Designing a minibinder against ribosomal-protein-alanine N-acetyltransferase

The starting design is a 63-residue minibinder that lays its third strand along a ribosomal-protein-alanine N-acetyltransferase from Vibrionaceae. Structures and outcomes here are computed, not measured, with every effect resting on a predicted interface score.

Target: MQINLRKATESDMDFLFELRDLTMRKYLEQVGMPTSRENYEARIRYQFDCAQIIEFSGKRIGLLKATYSPEENIWKLVQIQIHPDYQGRGIGERIIKNLLGVVKETNATVQLSVIKSNPAQQLYSKLGFIRADELEQEFIMICKP

Starting design: MKKKQDILLRIKEMDDGFFALIRYDDGKITMFNLYSTKENAEEARKELKRELEAEGEYNVYEE

Computed backbone of the complex, before any changes:
């Protein structure tokens, strides 16, 4: 498995639009969250400086967006998306496990939100995340590695 | 003369055999990258160090 992360750039925007539509549209629609191009762009550009392209053997296959908030000592796993052709291979799980392993050196909490209809909750629970809060359309989950 | 911020760029071999490139700003982790080979992690660190040093605001260290 040849996985590398690299910083996302403006040249990745078309890929990121397609990736979000392929990985998130179903779940967004199920809970009534917006799916317009304008809303996709706003979510993709949110904290874009922390966005990384997941590459498999030189091919773009996903997005990792994770950021550290020093005021709260929290790492936020803002987005992790794997192209459908590469799902089911443990790639996302492996990346999250490594993030948890790196963060373990600190007293930081790792936090994410997940749409209530998204089955990724099962993966996050397996990795040690627990529900910490509930919003209208999402759960907030945390892990203290 | 302005005080430069200290940046540490560490490469850590992870339990699964991948290599993490970790950025520390003043002792706090601020960036995480992951590579399947040490060679790719080392090349990425070299590139990042060069970019940070070119900005002129950082003292960049490696581990």
């Amino acid at each position: 498995m040849q996985i590398n992360l690299r910083k996302a750039t403006e040249s990745d925007m078309d890929f990121l639009f397609e990736l979000r539509d392929l990985t998130m549209r179903k779940y967004l629609e199920q809970v009534g969250m917006p799916t317009s191009r304008e809303n996709y762009e706003a979510r993709i550009r949110y904290q874009f400086d922390c966005a990384q392209i997941i590459e498999f053997s030189g091919k773009r296959i996903g997005l990792l967006k994770a950021t550290y908030s020093p005021e709260e000592n929290i790492w936020k796993l803002v987005q992790i998306q794997i192209h459908p052709d590469y799902q089911g291979r443990g790639i996302g799980e492996r990346i999250i496990k490594n993030l948890l392993g790196v963060v373990k050196e600190t007293n930081a909490t790792v936090q994410l939100s997940v749409i209530k209809s998204n089955p990724a909750q099962q993966l996050y629970s397996k990795l040690g995340f627990i529900r910490a809060d509930e919003l209208e359309q999402e759960f907030i989950m945390i892990c203290k590695p | 003369m302005k005080k430069k911020q200290d940046i540490l760029l560490r490469i850590k071999e992870m339990d699964d055999g991948f290599f993490a490139l970790i950025r520390y700003d003043d002792g706090k982790i601020t960036m995480f990258n992951l590579y399947s080979t040490k060679e790719n992690a080392e090349e990425a660190r070299k590139e990042l160090k060069r970019e940070l040093e070119a900005e002129g605001e950082y003292n960049v260290y490696e581990e």

Binder L34 and S36 form backbone hydrogen bonds with target L5 and I3, near the target's N-terminus. The binder's sheet also covers the target helix running from R94 to T106, while binder K28 and I29 reach target Y68 and W75. Each trial mutates the working design, meaning the best binder so far, and is compared with it.

1. M14->A/L34->Y. Binder M14 lies against target N98, G101 and V102. L34 pairs with target L5 and contacts I95 and N98. The modelled interface deteriorates sharply, and the binder cannot be placed reliably. Alanine may leave a gap and tyrosine may crowd its site, but the effects cannot be separated.

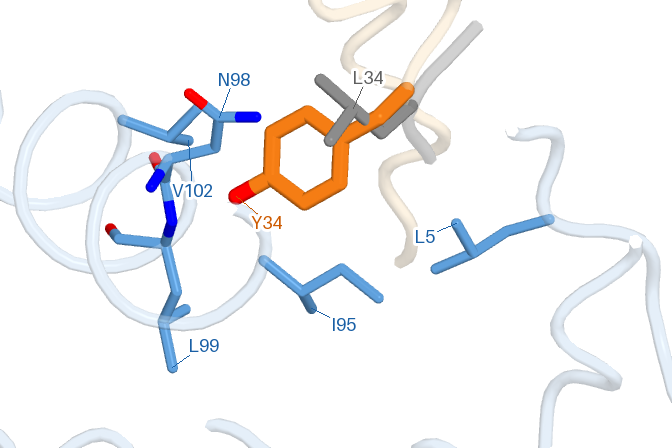
L34->Y near target L5, I95 and N98, with the old side chain gray, the new one orange and target residues blue. The close-ups each come from a single predicted structure, whose polar contacts are dashed; only those that persist from model to model count as bonds in the text.

2. M14->S/F18->E/L34->S. Besides M14 and L34 on the target helix, this trial changes F18, which rests against target I3 and R94. The variant is far inferior by the score and has no dependable placement. Making three hydrophobic side chains polar probably removes too much greasy contact.

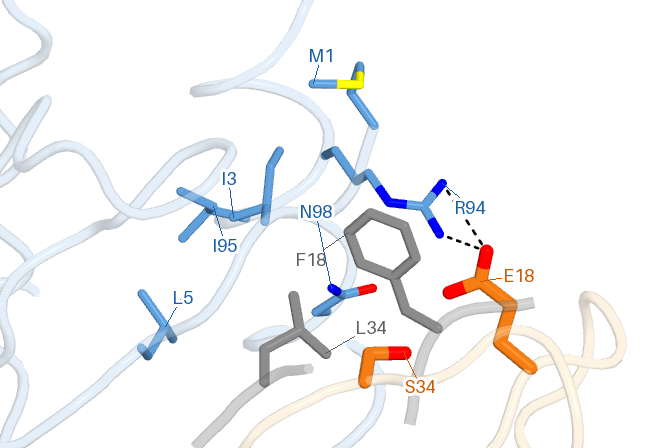
L34->S and F18->E near target I3, L5, R94 and I95.

3. F18->L/K28->R. F18, in the second strand, touches target I3 and R94, and K28, in the third, touches target Y68. The modelled interface improves, and this becomes the working design. Both replacements keep those partners, while binder I29 gains a backbone hydrogen bond to target W75. Leucine preserves hydrophobicity and arginine preserves charge, so either could be refining the fit.

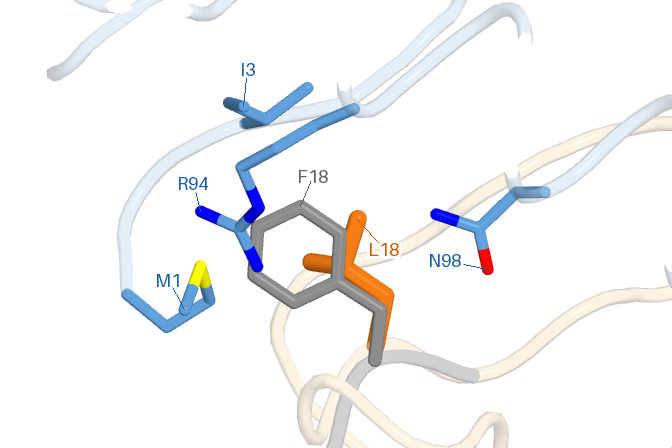
F18->L near target I3 and R94.

4. M31->I/S36->D/N40->E. M31 grazes target W75 and N40 grazes target N4. Loop residue S36 contacts target Q2 and hydrogen-bonds through its backbone to I3 and N4. By the score, the result is much inferior. D36 bonds to the backbone of target M1 and Q2 instead, and binder I29 loses its bond to W75. Disturbed strand pairing is a plausible cause.

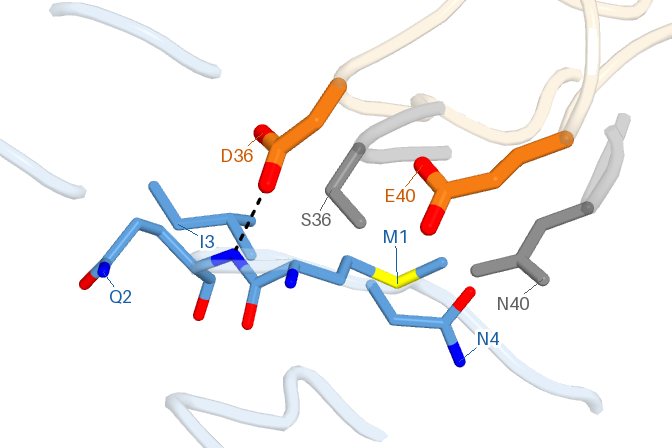
S36->D and N40->E beside target M1, Q2, I3 and N4.

5. L18->K/R28->E/S36->M. L18 meets target I3 and R94, R28 meets Y68, and S36 holds the target's N-terminal strand. A large deterioration follows, leaving the modelled binding position uncertain. Lysine may be repelled by target R94, although the charge reversal at 28 and the bulk at 36 are also suspects.

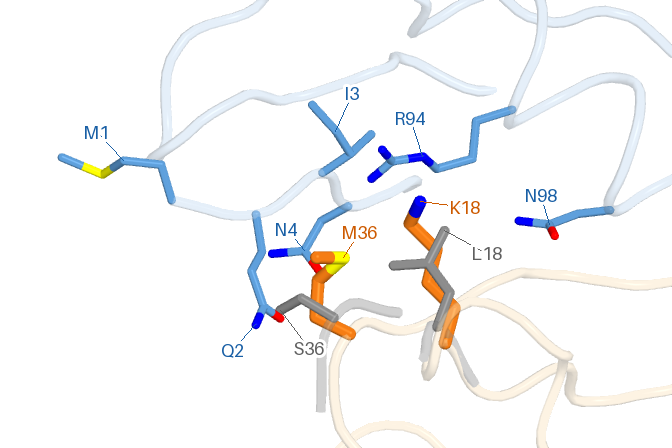
S36->M and L18->K near target Q2, I3, N4 and R94.

6. Y24->L/I29->V. Y24 hydrogen-bonds to target E105, while I29 sits among target W75, V102, E105 and T106. This pair is superior by the score and is carried forward. L24 makes no lasting target contact, and V29 keeps W75 and V102. Binder T30 now reaches target Y68, and F32 reaches W75. The smaller side chains may let the strand settle closer, and the tyrosine's bond appears dispensable.

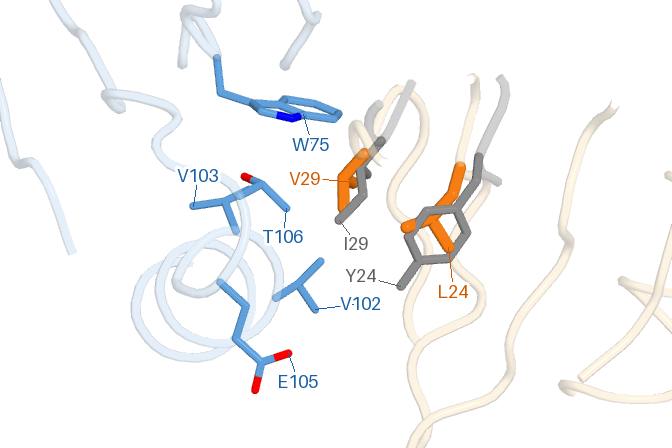
I29->V and Y24->L near target W75, V102, E105 and T106.

7. T30->F/M31->V/S36->L. T30 leans on target Y68, M31 brushes W75, and S36 hydrogen-bonds to I3 and N4. The modelled interface deteriorates greatly. F30 and V31 keep the same neighbours, but L36 loses the hydrogen bonds and retains only target Q2. As in trial 4, this suggests that the loop suits a small serine.

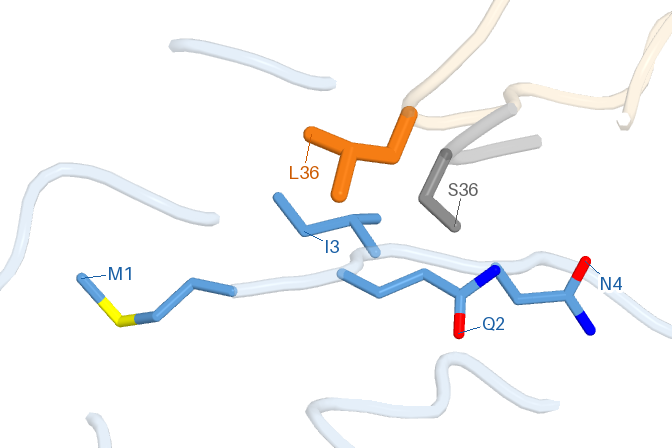
S36->L beside target Q2, I3 and N4.

8. F32->W/L34->N. F32 nestles among target L64, W75, N98, L99 and V102, with a backbone bond to Q52. L34 covers target L5, I95 and N98. The variant proves far inferior by the score, and no trustworthy arrangement emerges. A larger ring may strain the pocket, while asparagine brings a polar group into a largely hydrophobic patch.

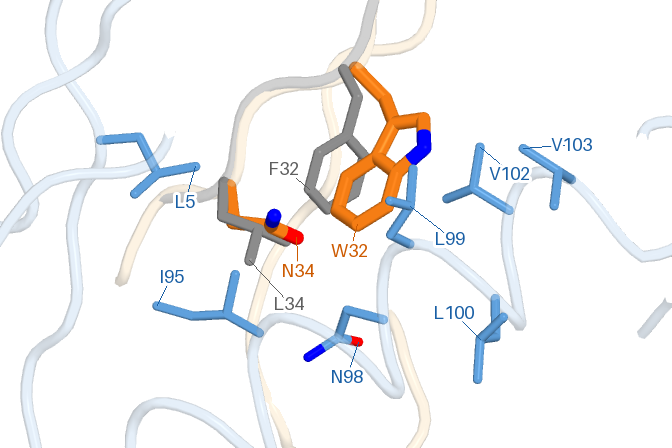
F32->W and L34->N, overlaid on the working design's pose, near target L5, I95, L99 and V102.

9. G27->E/R28->M/V29->W. Loop residue G27 skims target T106, R28 contacts Y68, and V29 contacts W75 and V102. Here the modelled interface deteriorates steeply. W29 adds target V103 and T106, but M28 shifts to P70, and binder T30 and F32 lose the contacts gained in trial 6. The bulky tryptophan may prop the strand away from the target.

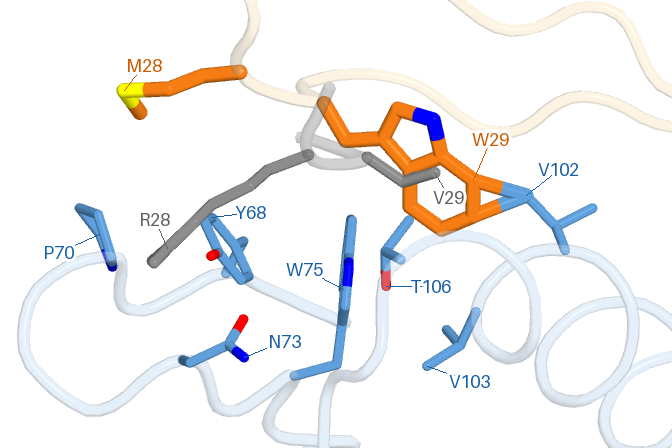
V29->W and R28->M near target Y68, P70, W75 and V102.

10. M14->L/D16->A. M14 touches target N98 and V102. D16, in the next loop, forms a salt bridge and a backbone bond with target R94 and a hydrogen bond with N98. The score marks this variant as far inferior, and its placement is unresolved. Alanine cannot make the side-chain bonds, a likely cost, though leucine may contribute.

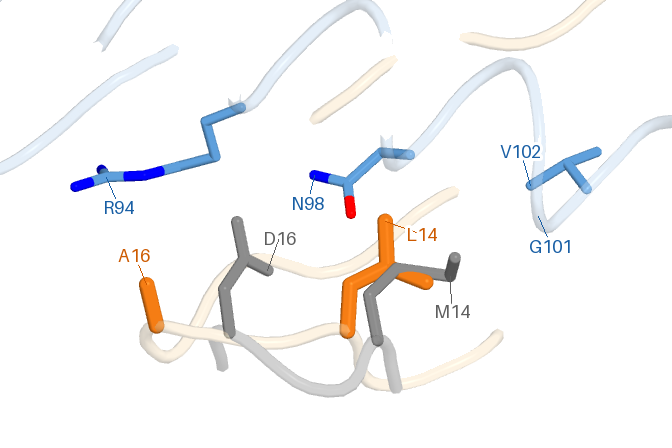
D16->A and M14->L near target R94, N98 and V102.

11. F32->L/N40->H. F32 fills the pocket between target L64, W75 and the helix, whereas N40, in the binder's helix, only brushes target N4. The modelled interface deteriorates severely, with no credible docking. Since N40 contributes little contact, the likelier cause is that leucine underfills the pocket.

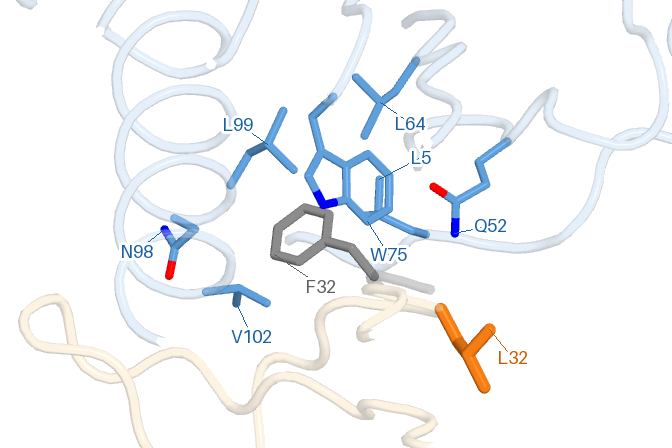
F32->L near target L64, W75, L99 and V102.

12. I7->V/M31->F/N33->S. I7 has no persistent target contact, M31 grazes target W75, and N33 hydrogen-bonds to target Q52. The modelled interface improves, so all three mutations enter the working design. S33 keeps the Q52 bond, and F31 lightly meets Q52 and W75. Binder Y35 and N40 regain contact and a hydrogen bond, respectively, with target N4. The strand may sit better, but no single mutation can be credited.

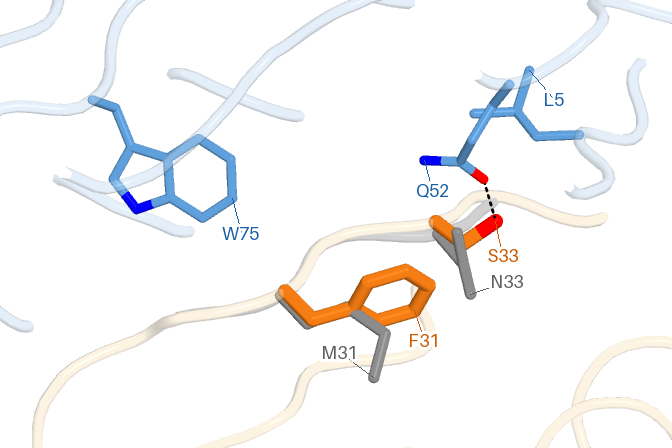
N33->S and M31->F near target L5, Q52 and W75.

13. D16->T/I22->R/F32->E. D16 pairs with target R94, I22 touches V102, and F32 occupies the hydrophobic pocket. The outcome is much inferior by the score, without a reliable model of the complex. Burying glutamate is probably costly, and the salt bridge is forfeited too.

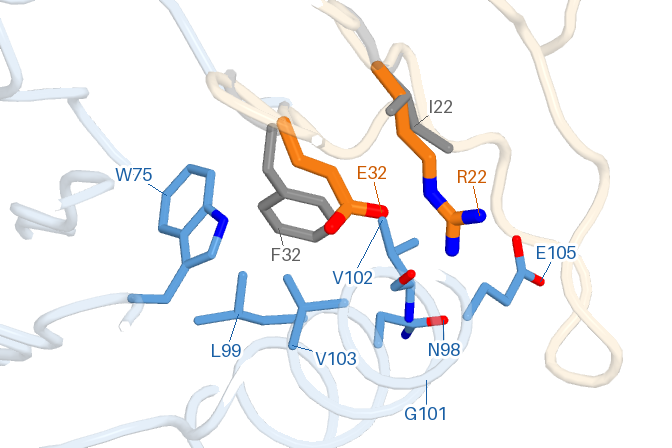
F32->E and I22->R, overlaid on the working design's pose, near target W75, L99 and V102.

14. K12->Y/G27->L/T30->E. K12, in the first strand, forms a salt bridge with target E105. G27 skims target T106, and T30 touches Y68. The modelled interface deteriorates. L27 and E30 keep their neighbours, but Y12 only grazes target V102, which binder V29 no longer contacts. The missing charge pair may explain part of the decline.

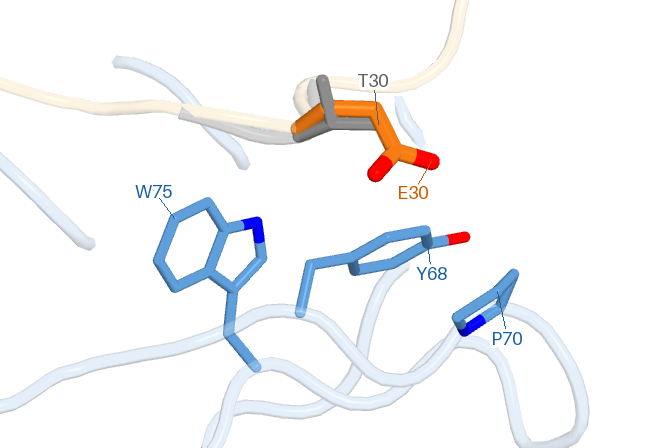
T30->E near target Y68, P70 and W75.

15. V29->L/F32->Y/N40->S. V29 contacts target W75 and V102, F32 sits in its pocket, and N40 hydrogen-bonds to target N4. The score is essentially unchanged, and the working design stays. Y32 keeps the pocket contacts and adds hydrogen bonds to the backbone of target I95 and L99. L29 adds V103, while S40 loses the N4 bond. The pocket seems to accept tyrosine, though gains and losses may cancel.

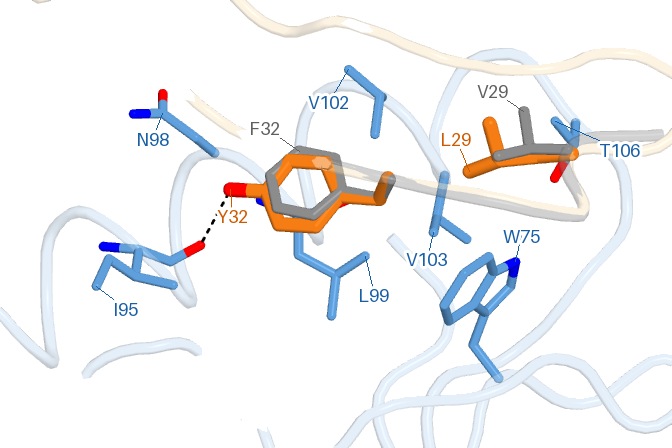
F32->Y and V29->L near target W75, I95, L99 and V103.

16. I22->E/F31->W. I22 rests against target V102, and F31 lightly touches Q52 and W75. The modelled interface holds about level, so neither mutation is kept. Both new residues retain those neighbours. Binder R10 gains a salt bridge with target E105, while V29 and F32 shed some contacts. Positions 22 and 31 appear tolerant, perhaps because they lie at the rim.

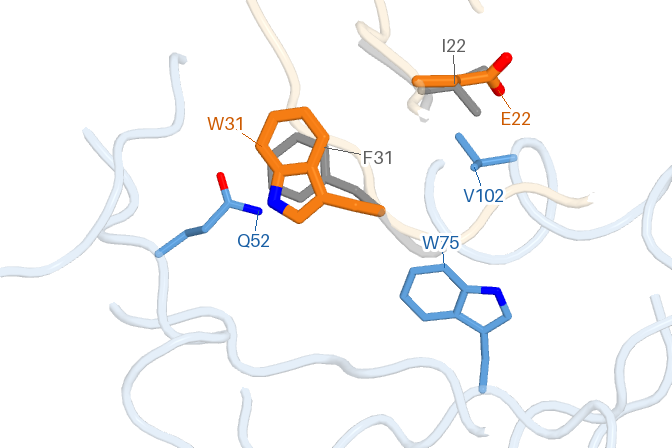
I22->E and F31->W near target Q52, W75 and V102.

17. D16->T/G27->S/T30->F. D16 bonds to target R94 and N98, G27 grazes T106, and T30 meets Y68. This combination is inferior by the score. T16 keeps the hydrogen bonds but not the salt bridge, and F30 adds target P70. The lost charge is a reasonable explanation, although the other two mutations may share the cost.

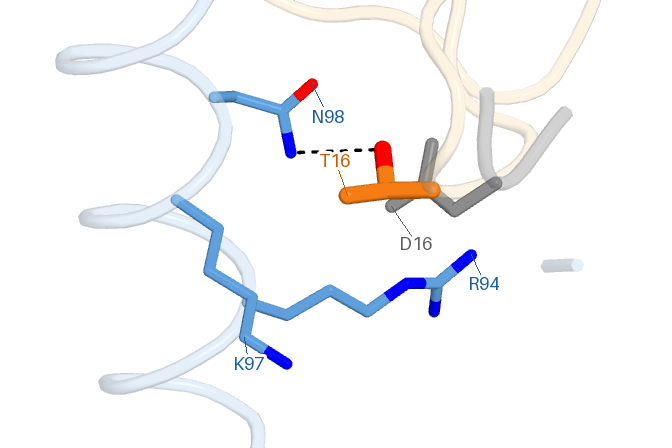
D16->T near target R94, K97 and N98.

18. F31->M/F32->W/L34->I. F31 brushes target Q52 and W75, F32 fills the pocket, and L34 contacts L5, I95 and N98. The modelled interface deteriorates. W32 keeps all of phenylalanine's partners, but I34 no longer reaches target I95, and binder Y35 loses N4. Tryptophan can thus be accommodated, which hints that asparagine at 34 did much of the damage in trial 8.

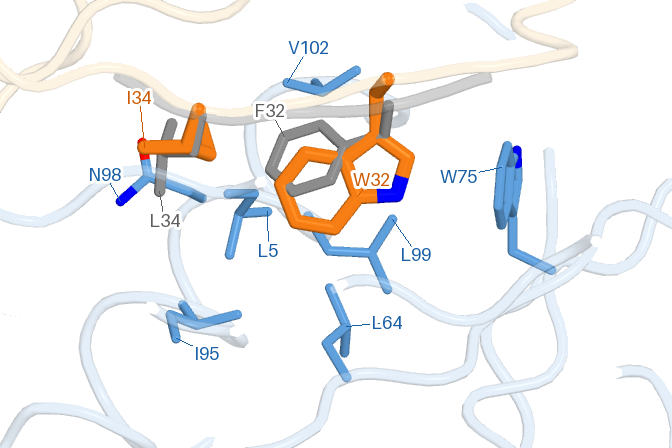
F32->W and L34->I near target L5, L64, W75 and I95.

19. D16->Q/F32->N. D16 engages target R94 and N98, and F32 spans the pocket from L64 to V102. By the score, this variant is far inferior. Q16 loses the salt bridge and the N98 bond. N32 keeps its backbone bond to target Q52 but otherwise touches only V102. Backbone bonding apparently cannot make up for the missing charge and ring.

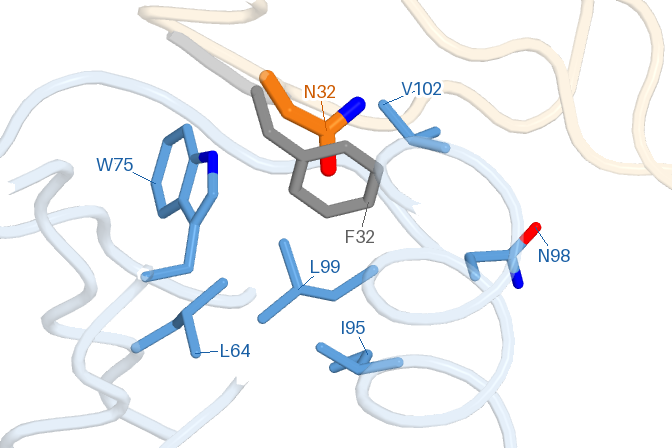
F32->N near target L64, W75, L99 and V102.

The best design overall comes from trial 12 and carries I7->V/F18->L/Y24->L/K28->R/I29->V/M31->F/N33->S. It is far superior to the start by the score, and its interface is predicted with confidence. In this model, binder R28 also hydrogen-bonds to target Y68 and the backbone of P70.

Final design: MKKKQDVLLRIKEMDDGLFALIRLDDGRVTFFSLYSTKENAEEARKELKRELEAEGEYNVYEE

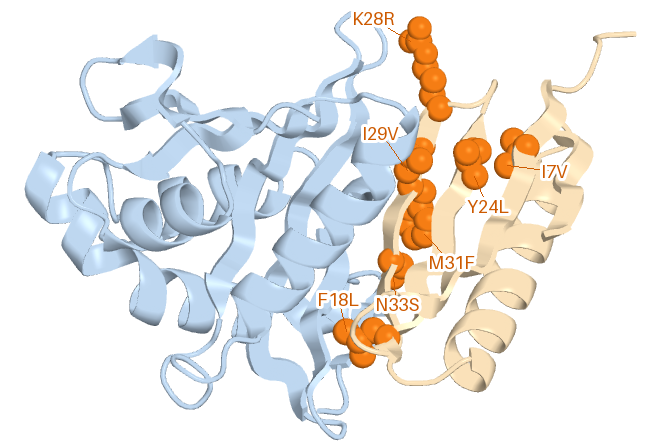
The final complex, with the target pale blue, the binder pale orange and side chains that differ from the start as orange spheres.

The predictions favor a binder that pairs with the target's N-terminal strand and covers the neighbouring helix, though these preferences are inferred from combined mutations. At the centre, they favor phenylalanine or tyrosine at binder 32, against target L64, W75, L99 and V102, and leucine at 34, against L5 and I95. Around these, they favor serine at 36 beside target I3 and N4, a hydrogen-bonding side chain at 33 for Q52, a modest aliphatic residue at 29 and arginine at 28 beside Y68. Along the target helix, they favor hydrophobic residues at binder 14 and 18, aspartate at 16 opposite R94, and lysine at 12 opposite E105.

The changes to avoid, by the same predictions, are non-aromatic residues at 32, polar or bulky ones at 34, larger ones at 36, tryptophan at 29, charge at 18 and the loss of either salt bridge.